Minibinder designs against a Catellatospora YbaB/EbfC protein

The starting design is a 73-residue minibinder that sits on a YbaB/EbfC DNA-binding family protein from Catellatospora, holding it with one helix and one strand. Structures and outcomes here are all computed, and none has been checked by experiment.

Target sequence: MFGDPEEGYRRVDDWQAAIEARAARARELAQRQSELGATVSVAEGSVTATVDHSGRLTTLKLDDRVRGWSLEKLSRTVIEANDAARQAVRTQLDQLIDEAGLRDAP

Starting binder sequence: MSLAEEFIEKLKKVDTEAAAILIAAAFFMALRKASNEELQELGKELEEGTGGRWKFKLEKEKNIYTLSARRQN

The predicted pose of the binder on its target:
């Protein structure tokens, strides 16, 4: 048990340094996460969806070929592209965490 | 009520970019082929019709139509 006052003060300073390092790491990871995004094409390039880091659909590109589709087919294909793009962002996030969290631990 | 007016009324009720983009895509499916200038005019009409709630970017390059929406609060 810690009975030495100077050992206690050094441990508080070590705690503060560790907390600040974790906060800086968290800010770095949040910044890199905010830069993630994905663009996915489905149906042989007929539908392309772009999502941002939060999985929000920001852009949809449609080839003129889709005019021959039913609205039901268009809707399902857009959902497919959106889901695939969101999954791609999740994979990027998983890779970011894996590269940063386990290998950078002291 | 015109087709554009129907879509404007729907756009006033939605809160997400995805919903606005899907409504714009349905409108795109209802249109015959449109020039880039007609798409730009449509984007402005939808923006004005929603009282500035949505800013659309509707563009064409070759056979590809690009649709995006941003809410302006």
């Amino acid at each position: 048990m810690f009975g030495d006052p100077e050992e206690g003060y050094r441990r508080v300073d070590d705690w503060q340094a560790a907390i600040e390092a974790r906060a800086a790491r968290a800010r770095e990871l949040a910044q890199r996460q905010s830069e993630l995004g994905a663009t996915v094409s489905v149906a042989e390039g007929s539908v392309t969806a772009t999502v941002d880091h939060s999985g929000r659909l920001t852009t949809l590109k449609l080839d003129d070929r889709v005019r021959g589709w039913s609205l039901e087919k268009l809707s399902r294909t857009v959902i497919e592209a959106n889901d695939a793009a969101r999954q791609a962002v999740r994979t990027q996030l998983d890779q970011l965490i894996d590269e940063a969290g386990l290998r950078d631990a002291p | 009520m015109s087709l554009a007016e129907e879509f404007i009324e729907k756009l006033k009720k939605v809160d997400t970019e995805a919903a606005a983009i899907l409504i714009a895509a349905a409108f795109f499916m209802a249109l015959r082929k449109a020039s880039n200038e007609e798409l730009q005019e449509l984007g402005k009409e939808l923006e004005e019709g929603t009282g500035g709630r949505w800013k659309f970017k509707l563009e064409k390059e070759k056979n590809i139509y690009t649709l995006s929406a941003r809410r302006q609060n």

On the binder's second helix, A18, I21, L22, F28 and M29 cover a largely hydrophobic surface that includes target L57, L60, L62, L71, L74 and V78. Binder F28 and L31 hydrogen-bond to target R67 through their backbones. The binder's second strand pairs with a target strand: L67, Y65 and the preceding loop residue N63 make backbone hydrogen bonds to target L60, L62 and D64, respectively. Between them, binder I64 and T66 rest on target K61. All mutations are in the binder and are made on the running best.

1. E17→L + A18→G + L22→F is predicted to impair binding. In the second helix, L17 now packs on target L57, but G18 almost lets go of it, and F22 trades target V78 for S75. Glycine removes a methyl group and tends to weaken helices, which may contribute to the loss.

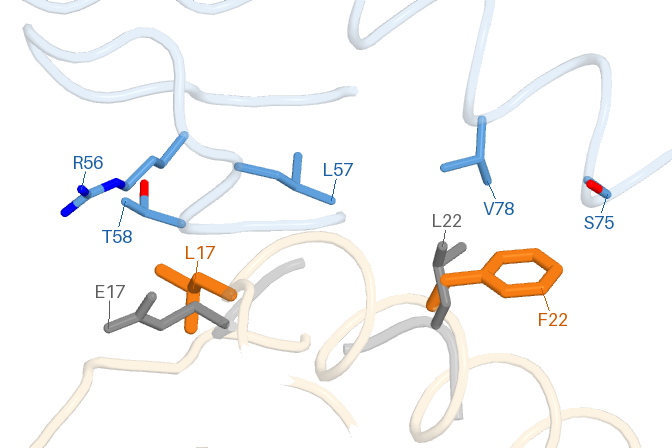
E17→L and L22→F near target R56, L57, S75 and V78, with old side chains in gray, new ones in orange and target residues in blue. In every panel, a dashed line is a polar contact in that particular model; some don't hold up in repeat predictions, and the text doesn't count them.

2. With E17→R + Y65→N + L67→Y, computed binding goes down sharply. The binder takes a different pose, its strand slipping two residues so that N65 pairs with target D64 and Y67 with target L62. R17 only grazes target N82. The new hydrogen bonds from Y67 to target D64 and R67 apparently cannot make up for the original register.

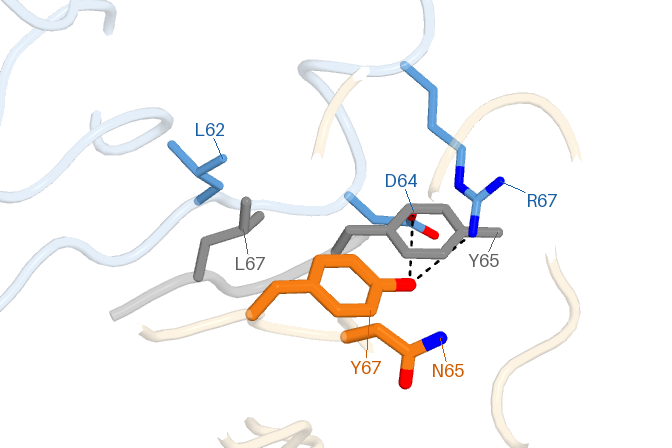
L67→Y and Y65→N beside target L62, D64 and R67, with the old binder laid onto the new pose.

3. F28→D + K33→R + L67→E is predicted to destabilize the complex severely. No reliable pose emerges. Binder K33, in a loop, had no steady contact, whereas F28 and L67 both lay against target L62. Placing two carboxylates against that leucine is the likeliest problem.

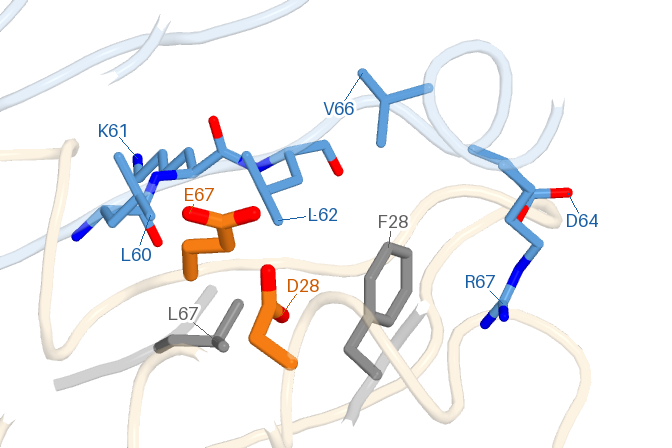
F28→D and L67→E near target L60, L62 and R67, with the variant laid onto the earlier pose.

4. Computed binding goes down with Y65→W + L67→F. Both strand residues keep their backbone pairing, and F67 still covers target L62. W65 replaces packing on target D64 with a hydrogen bond, while binder L22 shifts from target V78 to L57. These exchanges do not clearly explain the decline.

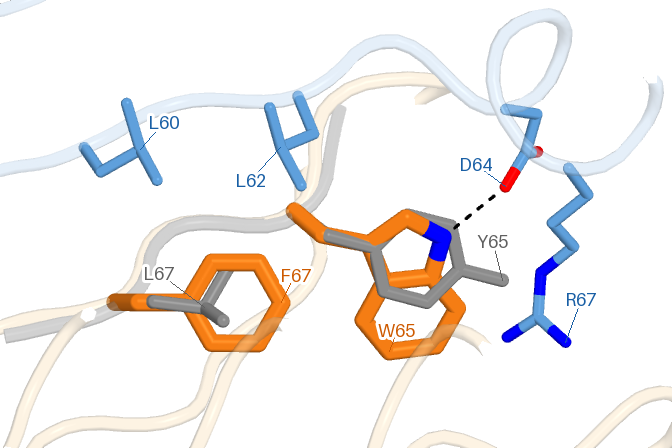
Y65→W and L67→F beside target L60, L62, D64 and R67.

5. L31→I + T66→E + L67→I is predicted to improve binding and becomes the running best. I31 and I67 preserve their backbone hydrogen bonds, though I67 stops packing on target L62. The longer E66 lies across target T59 as well as K61. That reach, or isoleucine's preference for strands, could help, but the three mutations are not tested separately.

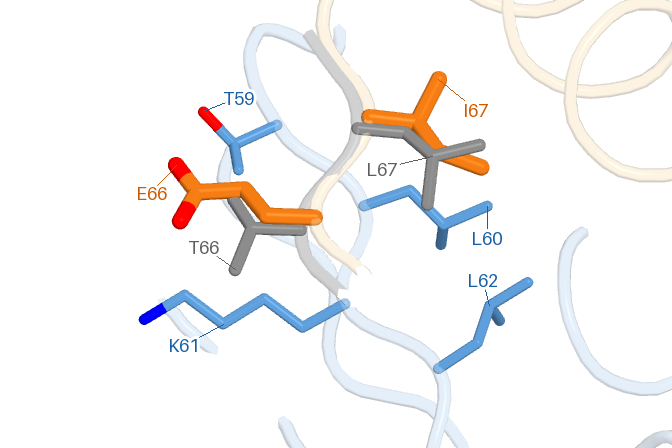
L67→I and T66→E along target T59, L60, K61 and L62.

6. I21→F + I64→V greatly impairs predicted binding. F21 spreads beyond target L57 and L60 onto T58 and T59, while binder A18 loses L57. On the strand, the shorter V64 keeps target K61 but gives up D63. The ring may fit less well than isoleucine despite touching more, or the trimmed strand contact may be responsible.

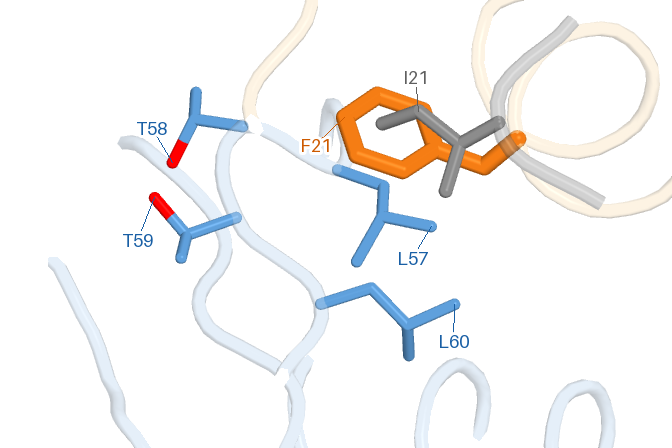
I21→F against target L57, T58, T59 and L60.

7. For I21→A + Y65→R + E66→A, computed binding drops steeply. The binder cannot be placed with confidence. The alanines remove side chains that covered target L57 and L60 from the helix, and T59 and K61 from the strand, while arginine replaces the ring on target D64. Weakening both parts of the interface together is a plausible cause.

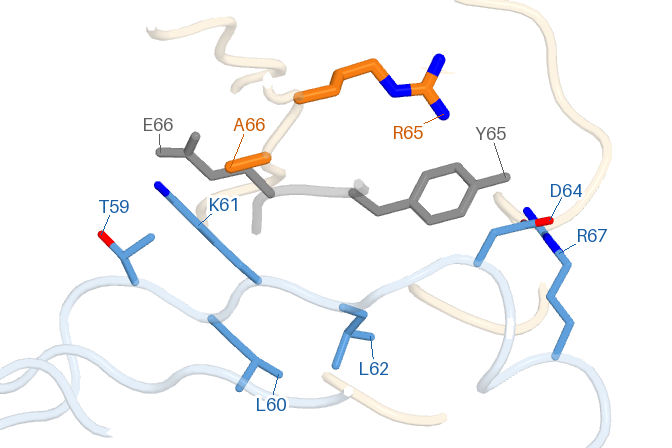
Y65→R and E66→A near target T59, K61, L62 and D64, with the variant laid onto the earlier pose.

8. A18→W + A26→Y + Y65→R leaves predicted binding about the same, and design 5 remains the running best. W18 stays on target L57, and Y26 reaches target L71. R65 keeps its backbone pairing and forms a salt bridge with target D64, but it and binder R32 sit near the like-charged target R67, so gains and costs may cancel. Arginine at 65 is thus unlikely to explain design 7 by itself.

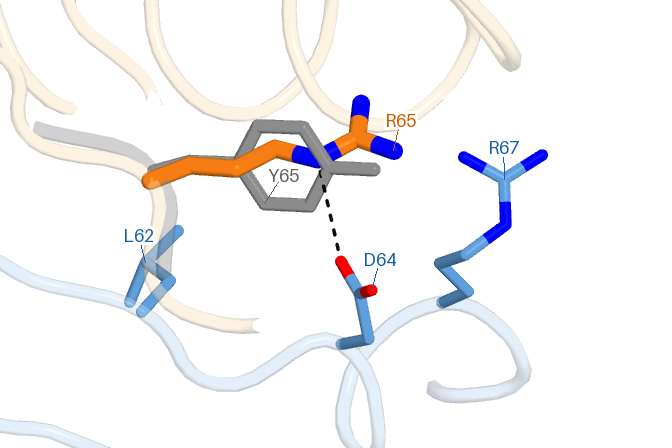
Y65→R beside target L62, D64 and R67.

9. N63→G + I64→R + E66→S is predicted to destabilize the complex substantially. G63 retains the backbone bond to target D64. R64, however, leaves target K61 and D63 to hydrogen-bond with T48, and S66 no longer reaches target T59. As in design 6, a large loss accompanies reduced packing at binder position 64, suggesting that this isoleucine matters.

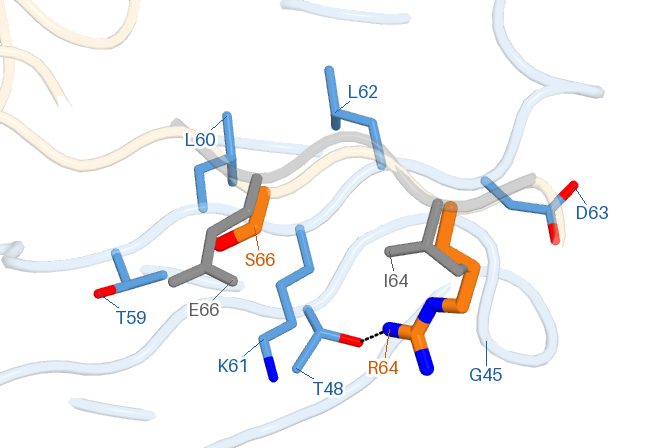
I64→R and E66→S near target T48, T59, K61 and D63.

10. Computed binding falls a long way with E17→F + A18→S + A25→K. The prediction yields no dependable pose. In the running best, binder E17 forms a salt bridge with target R56, which phenylalanine cannot make, and A18 sits on target L57. Binder A25 lies just off target L60, L62 and L74, probably a poor place for a long, charged lysine.

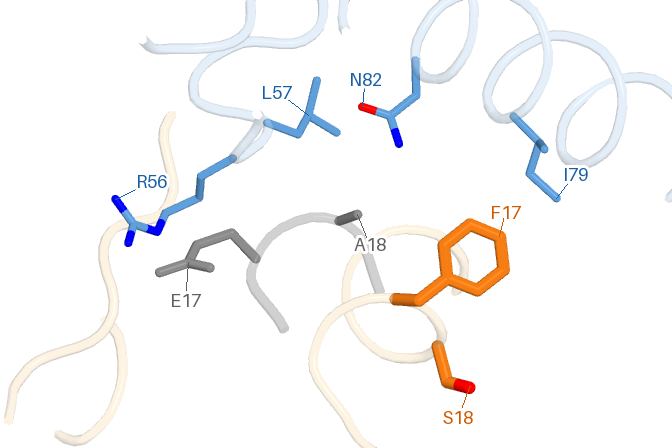
E17→F and A18→S near target R56, L57, I79 and N82, with the variant laid onto the earlier pose.

11. A18→G + L22→M + E66→D is predicted to impair binding. M22 keeps leucine's contacts with target S75 and V78. G18 again nearly loses target L57, and the shorter D66 loses target T59. Binder S68 picks up T59 and I67 gains target L62, but this seems not to compensate.

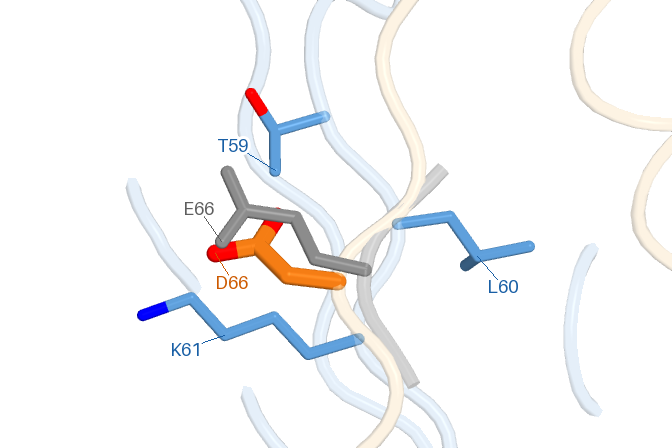
E66→D beside target T59, L60 and K61.

12. With L22→I + E66→D + I67→V, computed binding goes down heavily. I22 holds target V78 but not S75, and V67 keeps only the backbone pairing with target L60. D66 forms a salt bridge with target K61 while losing T59. Charge pairing there is evidently not enough, perhaps because packing is thinner on both helix and strand.

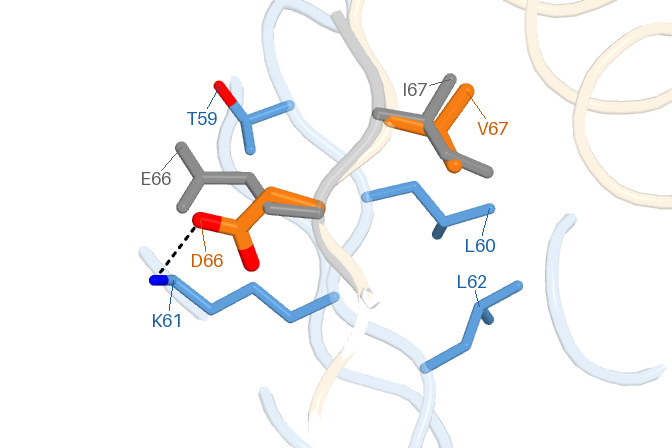
E66→D and I67→V along target T59, L60, K61 and L62.

13. A26→M + A30→Q is predicted to stabilize the complex, making this the running best. Binder A26 only brushed target L71 and L74, whereas M26 packs on L71, and Q30 just reaches it. Covering this leucine with a flexible hydrophobic side chain probably helps. Y26 reached it too in design 8, without a net gain, though alongside other mutations.

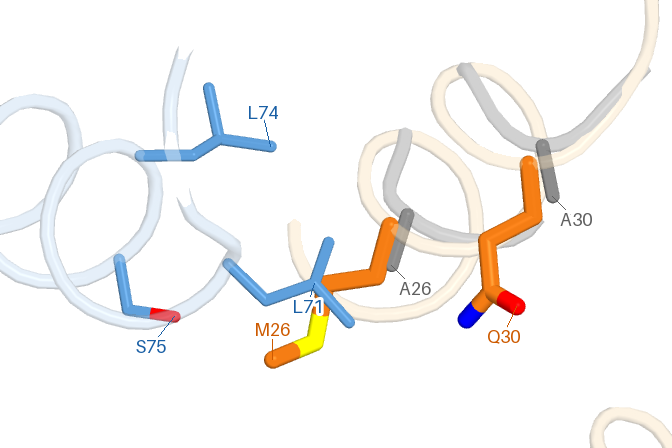
A26→M and A30→Q near target L71, L74 and S75.

14. Predicted binding is essentially unchanged by R32→D + I67→F, so neither is kept. In the loop, D32 loses arginine's faint contact with target R67. F67 maintains the backbone bond to target L60 and adds packing on L62. Phenylalanine seems tolerable here, which hints that Y65→W was the greater liability in design 4.

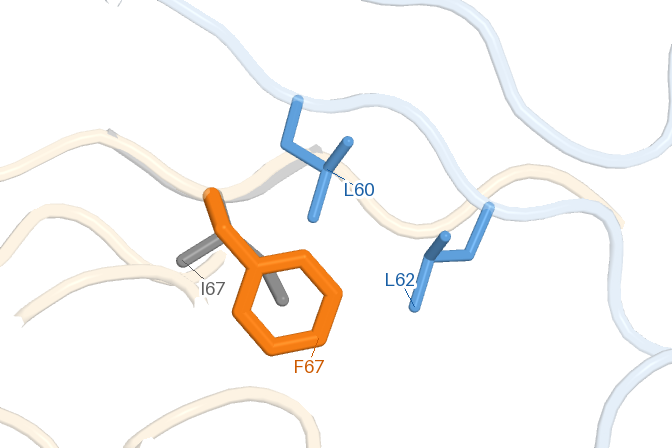
I67→F beside target L60 and L62.

15. Computed binding goes up with F28→L + K62→G + E66→H, and this becomes the running best. L28 keeps the backbone bond to target R67 but loses the ring's packing on target L62 and R67. H66 rests on target K61 alone, and G62, in a loop, has no steady contact. Binder I67 gains target L62 and Q30 settles onto L71, while M29 loses target W69 and L71. The contacts offer no clear reason for the gain.

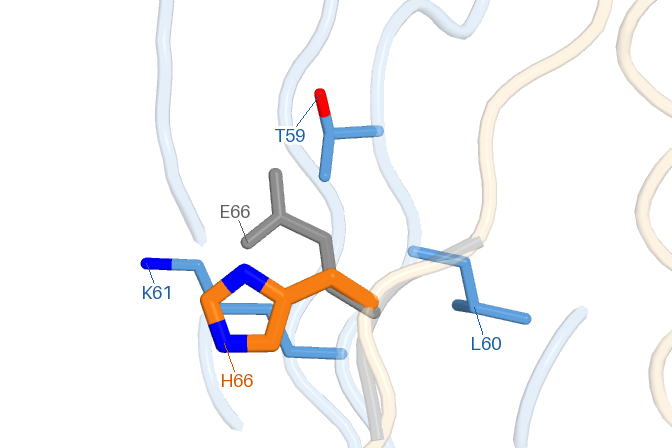
E66→H beside target T59, L60 and K61.

16. E17→Q + I21→R + I67→V is predicted to destabilize the complex. Q17 exchanges the salt bridge with target R56 for a hydrogen bond to the L57 backbone. R21 still packs on target L57 and L60 and bonds to the T58 backbone, but brings a charge to a hydrophobic patch. V67 loses target L62. The new hydrogen bonds seem insufficient to offset these changes.

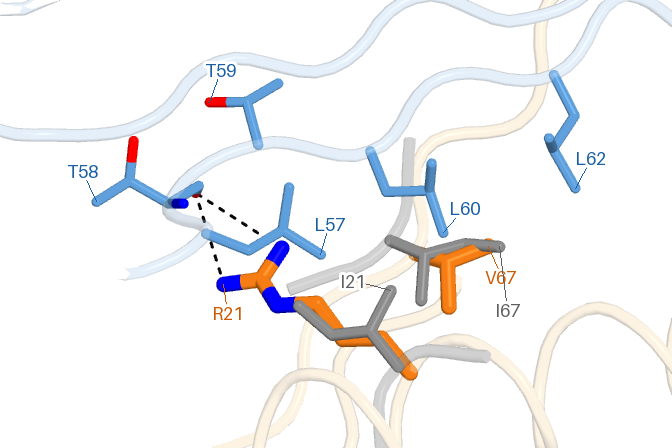
I21→R and I67→V near target L57, T58, L60 and L62.

Design 15 is the best overall, with a confidently modelled interface and predicted binding far better than the start. It carries A26→M + F28→L + A30→Q + L31→I + K62→G + T66→H + L67→I.

Final binder sequence: MSLAEEFIEKLKKVDTEAAAILIAAMFLMQIRKASNEELQELGKELEEGTGGRWKFKLEKEGNIYHISARRQN

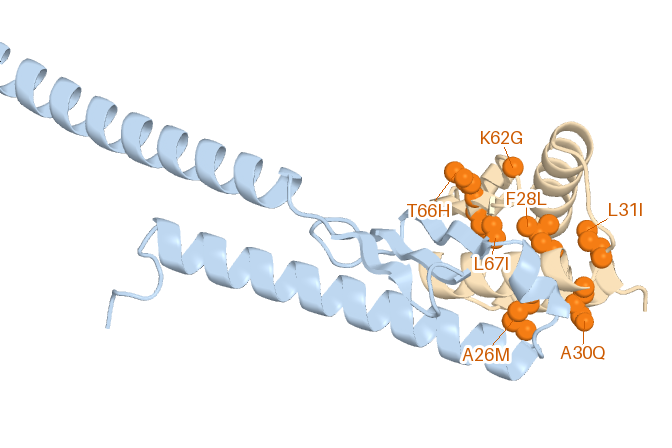
The final complex, with the target in pale blue, the binder in pale orange and side chains that differ from the start as orange spheres.

The predictions favor a binder that keeps its strand in register, with N63, Y65 and I67 paired to target D64, L62 and L60. They favor isoleucine at binder position 64, against target K61 and D63, and a sizeable hydrophobe at 67, where isoleucine, leucine and phenylalanine all appear workable. At 66, glutamate or histidine lying on target K61 suits the site, while alanine, serine and aspartate appear only in poorer designs.

On the binder's helix, they favor E17 opposite target R56, A18 on L57, I21 on L57 and L60, and L22 on S75 and V78. Further along, M26 and Q30 cover target L71, M29 covers V66, R67 and L74, and the backbones of L28 and I31 hold target R67.

The predictions argue against glycine at 18, valine at 67, replacing E17, I21, L22 or I64, and charges facing the target's leucines. Because mutations always came in groups, these preferences are inferences, but extra hydrogen bonds or salt bridges repeatedly fail to rescue designs that give up existing packing.